Designing a minibinder against holo-[acyl-carrier-protein] synthase

A tryptophan is the landmark of this site on holo-[acyl-carrier-protein] synthase, where a hydrophobic patch is bordered by both acidic and basic side chains. The binder is a helical miniprotein of 64 residues. All structures and outcomes here are computed, so every statement about binding is a prediction rather than a measurement.

Target sequence: MNVSTGIDIIEVKRIKEKFSKDDNFMKLIFTPFEIEQVKDLEIKYIVLAGKWASKEAFSKAIGTGIGEELDWKDMEIRNDITGKPEIIVKESIVNKYKIKSLSLSISHVSEYAVASVVLLID

Starting binder: NIDEFLKELKKELYKEVKKMKTAEESDKFLDEQEEIVIKKNPEYEPKIKLFFFMAWVKFSRLFR

Computed backbone of the complex, before any changes:
């Protein structure tokens, strides 16, 4: 059993500039649940930047990047009952990479979001 | 056709972006190229916008 990690950081400004101009681009990256969650938030782009960084961090942790083997919407960032962020990954991906456990942490300030993913892999 | 043009353009854009030092430089370059390509091919604007968005998604990893 192996531990694998991924980390990603991104400027909130870059997220805002790309996603504020056309709602259709959000649908390519984020699930309907994620879009609805942020729809009326003042800190919408900070939250989206955290979700972006989370998905990138996961892709680094499994070593594939996002592309042919892992799509953006194979991952969905939610909050558990305590408010803690969690990453929900498509079952076929979990099975393919033998993921036994996964943990996500997100931190942000006004200008940056950072996410860390830790995987326990069989 | 437009699909083949964009396929070759992606290769050219990647070569240029790889030479750049910062994400800001890359973002500006891609925005400028998008504007030029749309101006020359206005009937394909939605497809060109999608192409440049996907290029931005892919190339942003070069700076992280």
């Amino acid at each position: 059993m192996n531990v694998s990690t991924g980390i990603d950081i991104i400027e909130v400004k870059r997220i805002k500039e790309k996603f504020s101009k056309d709602d259709n681009f959000m649908k390519l990256i984020f699930t309907p649940f994620e879009i609805e969650q942020v729809k009326d938030l003042e800190i919408k782009y900070i939250v989206l930047a955290g979700k972006w960084a989370s998905k990138e961090a996961f892709s680094k942790a499994i070593g594939t990047g996002i592309g042919e083997e892992l799509d953006w919407k194979d991952m969905e960032i939610r909050n558990d009952i305590t408010g803690k962020p969690e990453i929900i990954v498509k079952e076929s991906i979990v099975n393919k990479y033998k993921i036994k456990s996964l943990s996500l942490s997100i931190s942000h300030v006004s200008e940056y979001a950072v996410a860390s993913v830790v995987l326990l892999i069989d | 056709n437009i699909d083949e043009f964009l396929k070759e353009l992606k290769k050219e854009l990647y070569k240029e972006v790889k030479k750049m030092k910062t994400a800001e430089e890359s973002d500006k370059f891609l925005d400028e190229q998008e504007e030029i390509v749309i101006k020359k091919n206005p009937e394909y604007e939605p497809k060109i916008k999608l192409f440049f968005f996907m290029a931005w998604v892919k190339f942003s990893r070069l700076f992280r």

At the start, the binder's third helix lays Phe53, Trp56 and Val57 across the patch, the latter two against that tryptophan, target Trp52. From its second helix, Asp27 and Asp31 form salt bridges with target Arg14 and Lys18, respectively. Each round mutates the current lead, meaning the best binder so far, and is judged against it.

1. Phe53Val/Arg64Lys changes a ring that rests on target Phe19, Phe25, Leu28 and Ile29, and a terminal arginine that pairs with target Asp8 and Glu56. In this variant, predicted recognition of the target is poorer than in the starting design. No reliable pose emerges, so contacts cannot explain the result, although valine has much less surface to offer a hydrophobic patch.

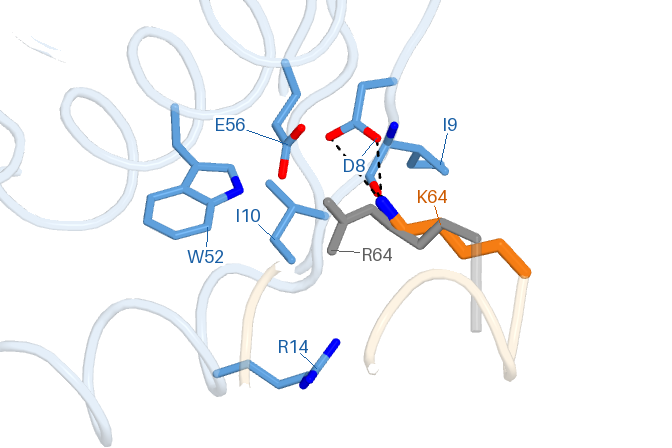
Arg64Lys near target Asp8, Ile9, Arg14 and Glu56, with the old side chain gray, the new one orange and target residues blue. Dashes in these pictures mark polar contacts in a single prediction; the text goes by what most predictions agree on, which may be fewer bonds.

2. Glu24Gln/Ser60Asp replaces a second-helix acid close to target Glu11 and a third-helix serine that grazes target Arg14 and Trp52. The variant is predicted to gain affinity and becomes the current lead. Gln24 hydrogen-bonds to Glu11, Asp60 forms a salt bridge with Arg14, and binder Asp31 and Glu34 pick up target Lys21. Relieving a repulsion and adding a charge pair could both help, but their shares cannot be separated.

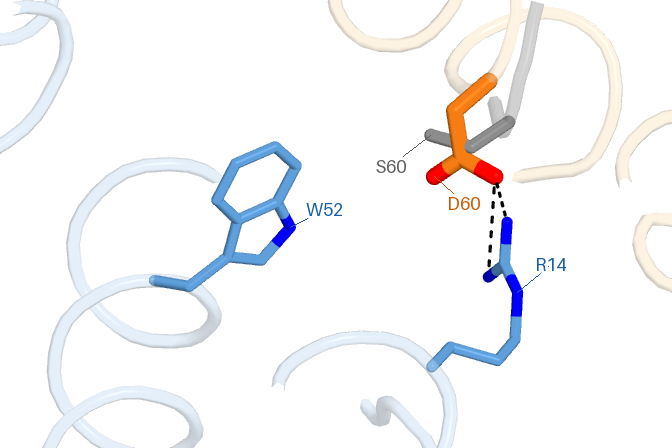
Ser60Asp beside target Arg14 and Trp52.

3. Lys49Tyr/Leu50Trp alters third-helix residues that only brush target Phe25 and, for Leu50, Leu28. In this binder, the pair reduces predicted binding and is dropped. Trp50 settles against both target residues while Tyr49 stays peripheral, so the contacts do not account for the loss.

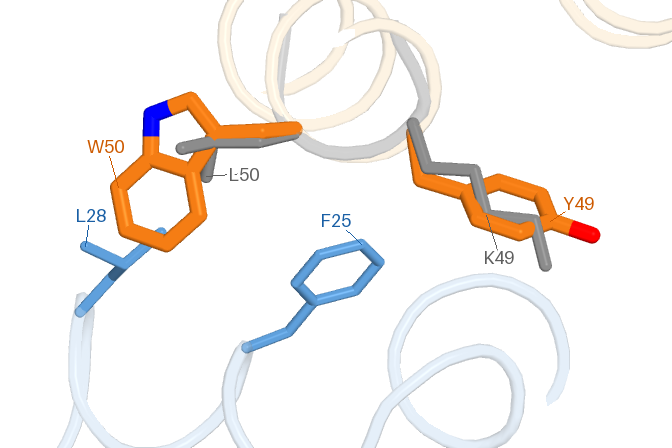
Leu50Trp and Lys49Tyr with target Phe25 and Leu28.

4. Leu50Trp/Phe53Val/Arg61Met involves the leucine at the patch's edge, the ring within it, and an arginine hydrogen-bonded to the backbone of target Ile66. With the binder so modified, its computed affinity falls sharply. Trp50 and Met61 both find packing partners, but Val53 reaches only target Phe25 and the backbone bond disappears. Extra contact at the rim probably cannot repay those losses.

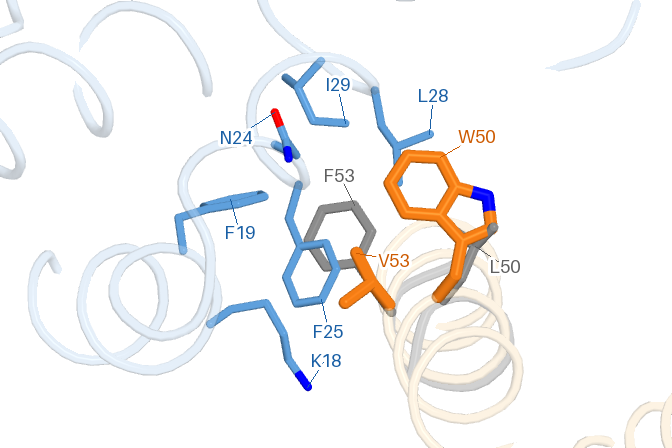
Phe53Val and Leu50Trp among target Phe19, Asn24, Phe25, Leu28 and Ile29.

5. Lys49Arg/Met54Leu makes conservative swaps on the third helix, where the old residues skim target Phe25 and Leu28, respectively. Were the binder to take on both, the expected result would be better binding, so they join the current lead. The new side chains touch the target just as lightly, leaving the gain unexplained by contacts.

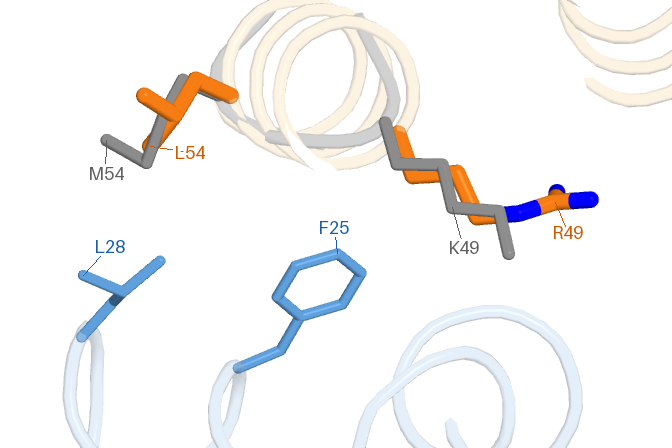
Lys49Arg and Met54Leu near target Phe25 and Leu28.

6. Phe5Tyr/Lys40Glu/Arg64Ser changes two helical positions with no lasting target contact, plus the terminal arginine, which pairs with target Glu56 but lies near target Lys60. The verdict is a predicted gain, and all three are carried forward. Ser64 only grazes target Asp8 and Lys60, while binder Asp60 now sits close to the acidic Glu56. Removing a positive charge near Lys60 may outweigh the lost salt bridge, though the other mutations could contribute.

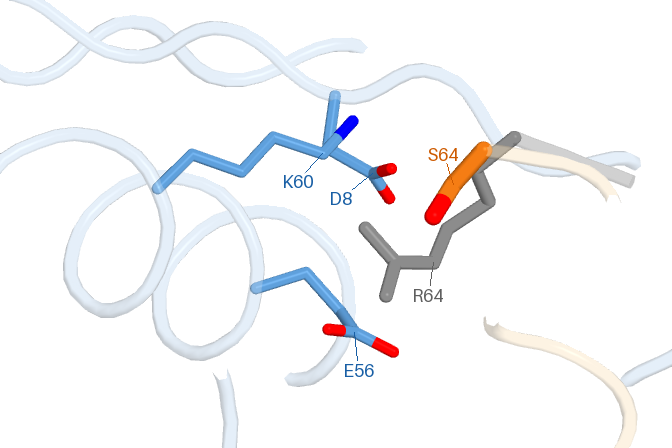
Arg64Ser with target Asp8, Glu56 and Lys60.

7. Gln24Asn/Phe53Trp shortens the amide bonded to target Glu11 and enlarges the ring lying against the patch and target Lys18. Modelled recognition is poorer than in the current lead. Trp53 keeps the same neighbors and adds a hydrogen bond to the Lys18 backbone, whereas Asn24 loses its bond. Asparagine may be too short, or the indole may fit less comfortably.

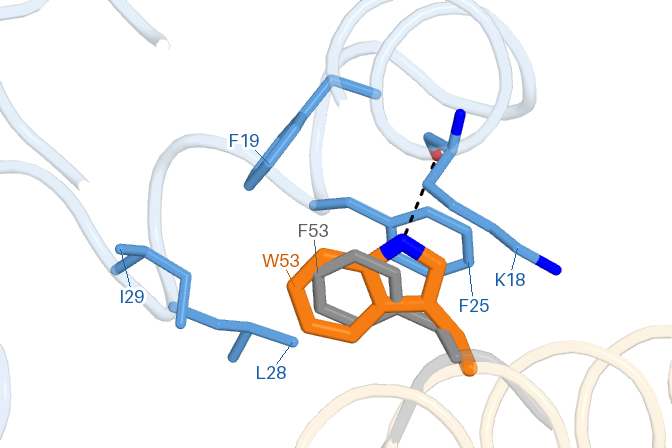
Phe53Trp against target Lys18, Phe19, Phe25, Leu28 and Ile29.

8. Glu34Gln/Phe53Met neutralizes a second-helix partner of target Lys21 and trades the ring on the patch for a flexible chain. The variant is expected to lose a great deal of affinity. Met53 retains only target Phe25, and neither Gln34 nor binder Asp31 pairs with Lys21. Thinner packing and weaker charge pairing are both plausible causes.

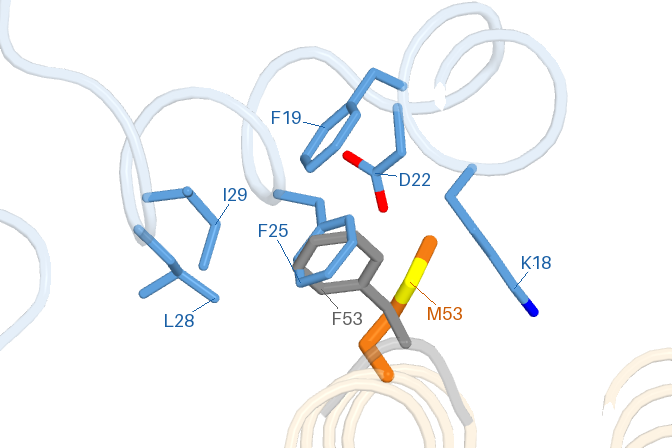
Phe53Met with target Lys18, Phe19, Phe25, Leu28 and Ile29.

9. Asp27Ile/Asp60Gln replaces the acids that meet target Arg14 from the second and third helices. In this binder, the pair greatly reduces predicted binding. The variant has no trustworthy pose, but neither replacement can form a salt bridge, which suggests that Arg14 needs negative charge opposite it.

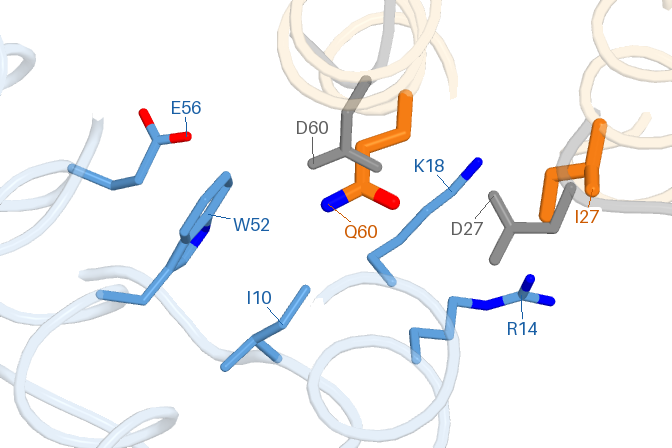
Asp60Gln and Asp27Ile around target Arg14, Lys18, Trp52 and Glu56.

10. Gln24Glu/Asp60Ser/Ser64Arg restores starting residues in place of the partners of target Glu11 and Arg14 and the lightly engaged terminal serine. With these reversions, computed affinity falls steeply. The hydrogen bond at binder position 24 and the salt bridge at 60 vanish, and Arg64 pairs with target Asp8 while approaching Arg14. The result supports the idea that charge matching contributed to the earlier gains.

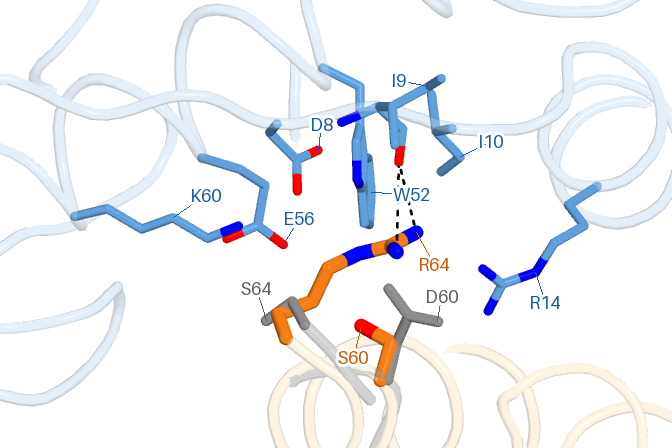
Ser64Arg and Asp60Ser near target Asp8, Arg14, Trp52 and Lys60.

11. Gln24Lys/Trp56Gln changes the amide bonded to target Glu11 and the indole lying against target Lys18 and Trp52. Were the binder to adopt them, the predicted result would be a large loss of binding. The variant cannot be placed with confidence, so losing the indole's broad surface is only a possible explanation.

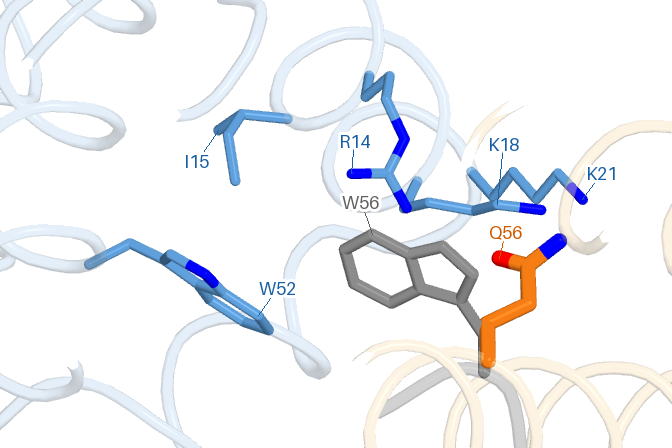
Trp56Gln, laid onto the earlier design's pose, with target Arg14, Lys18 and Trp52.

12. Tyr44Phe/Asp60Phe alters a loop residue with no persistent target contact and an acid paired with target Arg14. The verdict is a predicted loss. Phe60 nestles against target Ile10, Arg14, Trp52 and Glu56, but that packing seems a poor trade for a salt bridge in such charged surroundings.

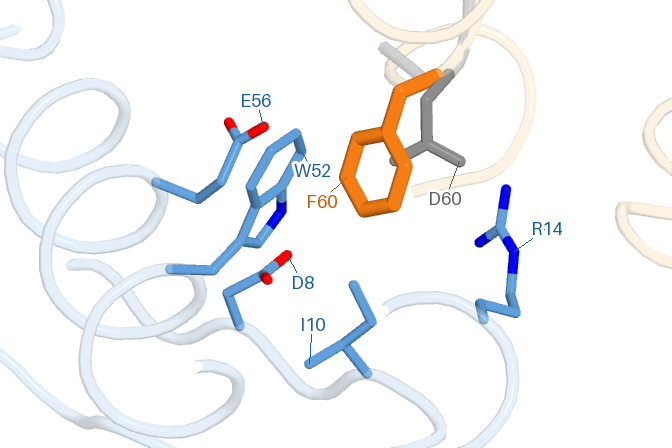
Asp60Phe among target Ile10, Arg14, Trp52 and Glu56.

13. Phe53Ala/Val57Ile/Ser64Arg removes the ring from the patch, enlarges a valine touching target Ile29, Trp52 and Trp72, and replaces the serine near target Asp8 and Lys60. Predicted recognition is far poorer than in the current lead. Ala53 contacts only target Phe25, which Ile57 now reaches too, and Arg64 pairs with Asp8 close to target Arg14 and Lys60. A slightly larger neighbor probably cannot replace the ring, and repulsion may add to the cost.

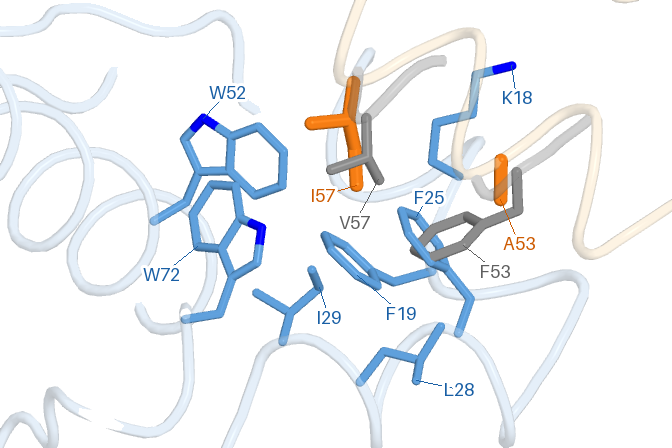
Val57Ile and Phe53Ala with target Phe25, Ile29, Trp52 and Trp72.

14. Asp27Trp/Arg61Trp puts indoles in place of an acid paired with target Arg14 and the arginine that holds target Ile66. The variant is predicted to lose much of its affinity. Trp27 leans on target Glu11 and Arg14, and Trp61 on target Lys60 and Gly65, but the salt bridge and backbone hydrogen bond are gone. Bulk appears to be no substitute for these polar links.

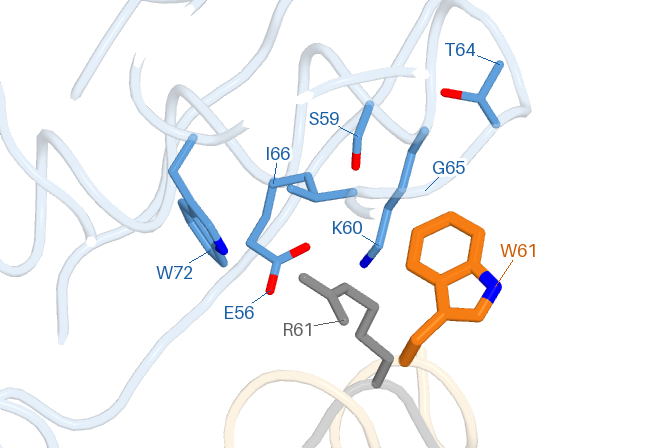
Arg61Trp beside target Lys60, Gly65 and Ile66.

15. Leu50Arg/Phe53Leu changes a leucine now resting on target Phe25, along with the ring that spans the patch. In this binder, the pair strongly reduces modelled binding. Arg50 shifts to target Leu28, and Leu53 keeps only target Lys18 and Phe25. Leucine probably lacks the ring's reach, and a charge beside the patch may also hurt.

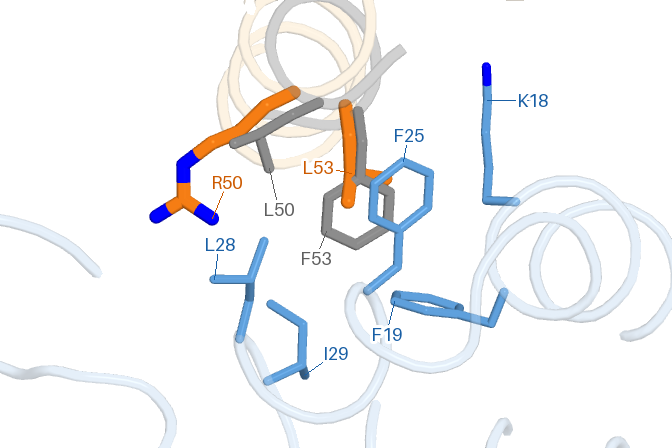
Phe53Leu and Leu50Arg with target Lys18, Phe19, Phe25, Leu28 and Ile29.

16. Ala23Phe/Phe53Tyr enlarges a second-helix alanine that skims target Arg14 and adds a hydroxyl to the ring on the patch. With these changes, predicted affinity falls a long way. No dependable pose is available to show why, though a buried hydroxyl or crowding near Arg14 would be reasonable suspects.

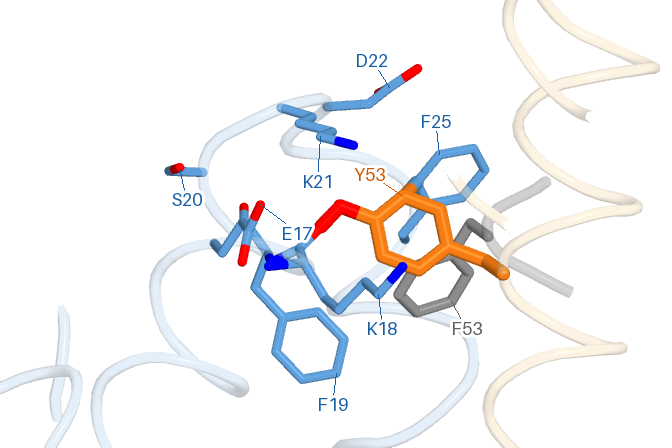
Phe53Tyr near target Lys18, Phe19, Lys21 and Phe25.

17. Glu34Asp/Phe53Gln/Val57Glu shortens a partner of target Lys21 and makes two residues facing the patch polar. Were the binder to take these on, a severe loss of binding would be expected. The Lys21 salt bridges disappear and Gln53 touches only target Phe25. Glu57 hydrogen-bonds to target Trp72, which probably does not repay the cost of moving an acid from water into hydrophobic surroundings.

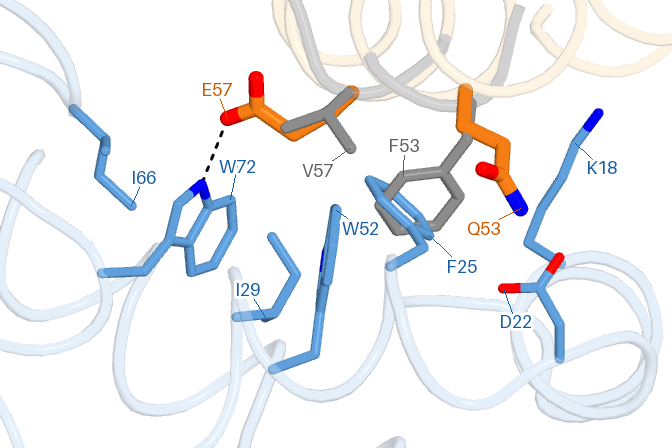
Phe53Gln and Val57Glu with target Phe25, Ile29, Trp52 and Trp72.

18. Trp56Glu/Asp60Glu replaces the indole against target Lys18 and Trp52 and lengthens an acid paired with target Arg14. The verdict is a large predicted loss. The pose is too uncertain to read, but since binder position 60 keeps its charge, the missing indole is the likelier cause.

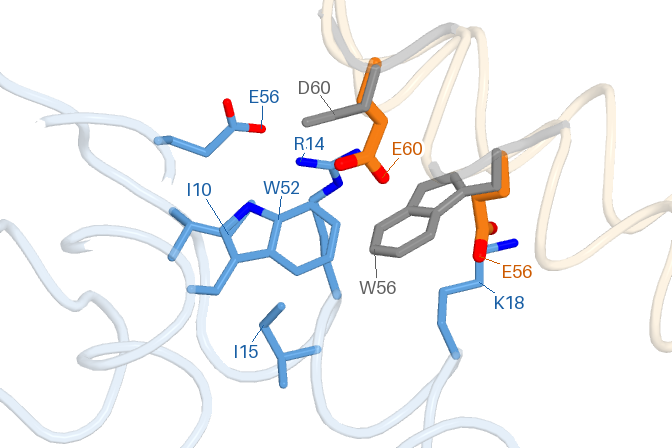
Trp56Glu and Asp60Glu, laid onto the earlier design's pose, with target Arg14, Lys18, Trp52 and Glu56.

The best design overall is the lead from round 6, carrying Phe5Tyr/Glu24Gln/Lys40Glu/Lys49Arg/Met54Leu/Ser60Asp/Arg64Ser. It is predicted to bind far better than the start, and its interface is modelled with confidence.

Final binder: NIDEYLKELKKELYKEVKKMKTAQESDKFLDEQEEIVIKENPEYEPKIRLFFFLAWVKFDRLFS

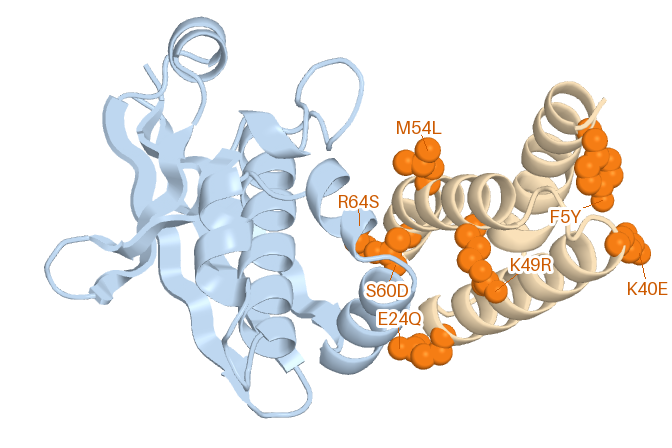
The final complex, with the target pale blue, the binder pale orange and side chains that differ from the start as orange spheres.

For this target, the predictions favor a hydrophobic center on the binder's third helix: Phe53 across target Phe19, Phe25, Leu28 and Ile29, Trp56 against target Lys18 and Trp52, and Val57 against target Ile29, Trp52 and Trp72, with Leu50 at the edge. Every variant lacking Phe53 fares worse, although each also carries other mutations.

Around that center, they favor matched polar groups. Binder Asp27 and Asp60 meet target Arg14, Asp31 meets target Lys18 and Lys21, and Glu34 also meets Lys21. A neutral Gln24 suits target Glu11, Arg61 reaches the backbone of target Ile66, and a small, uncharged residue seems to suit position 64.

The predictions argue against shrinking the central side chains or making them polar, trading the salt bridges to Arg14 for bulk, and placing like charges near target Glu11 or Lys60.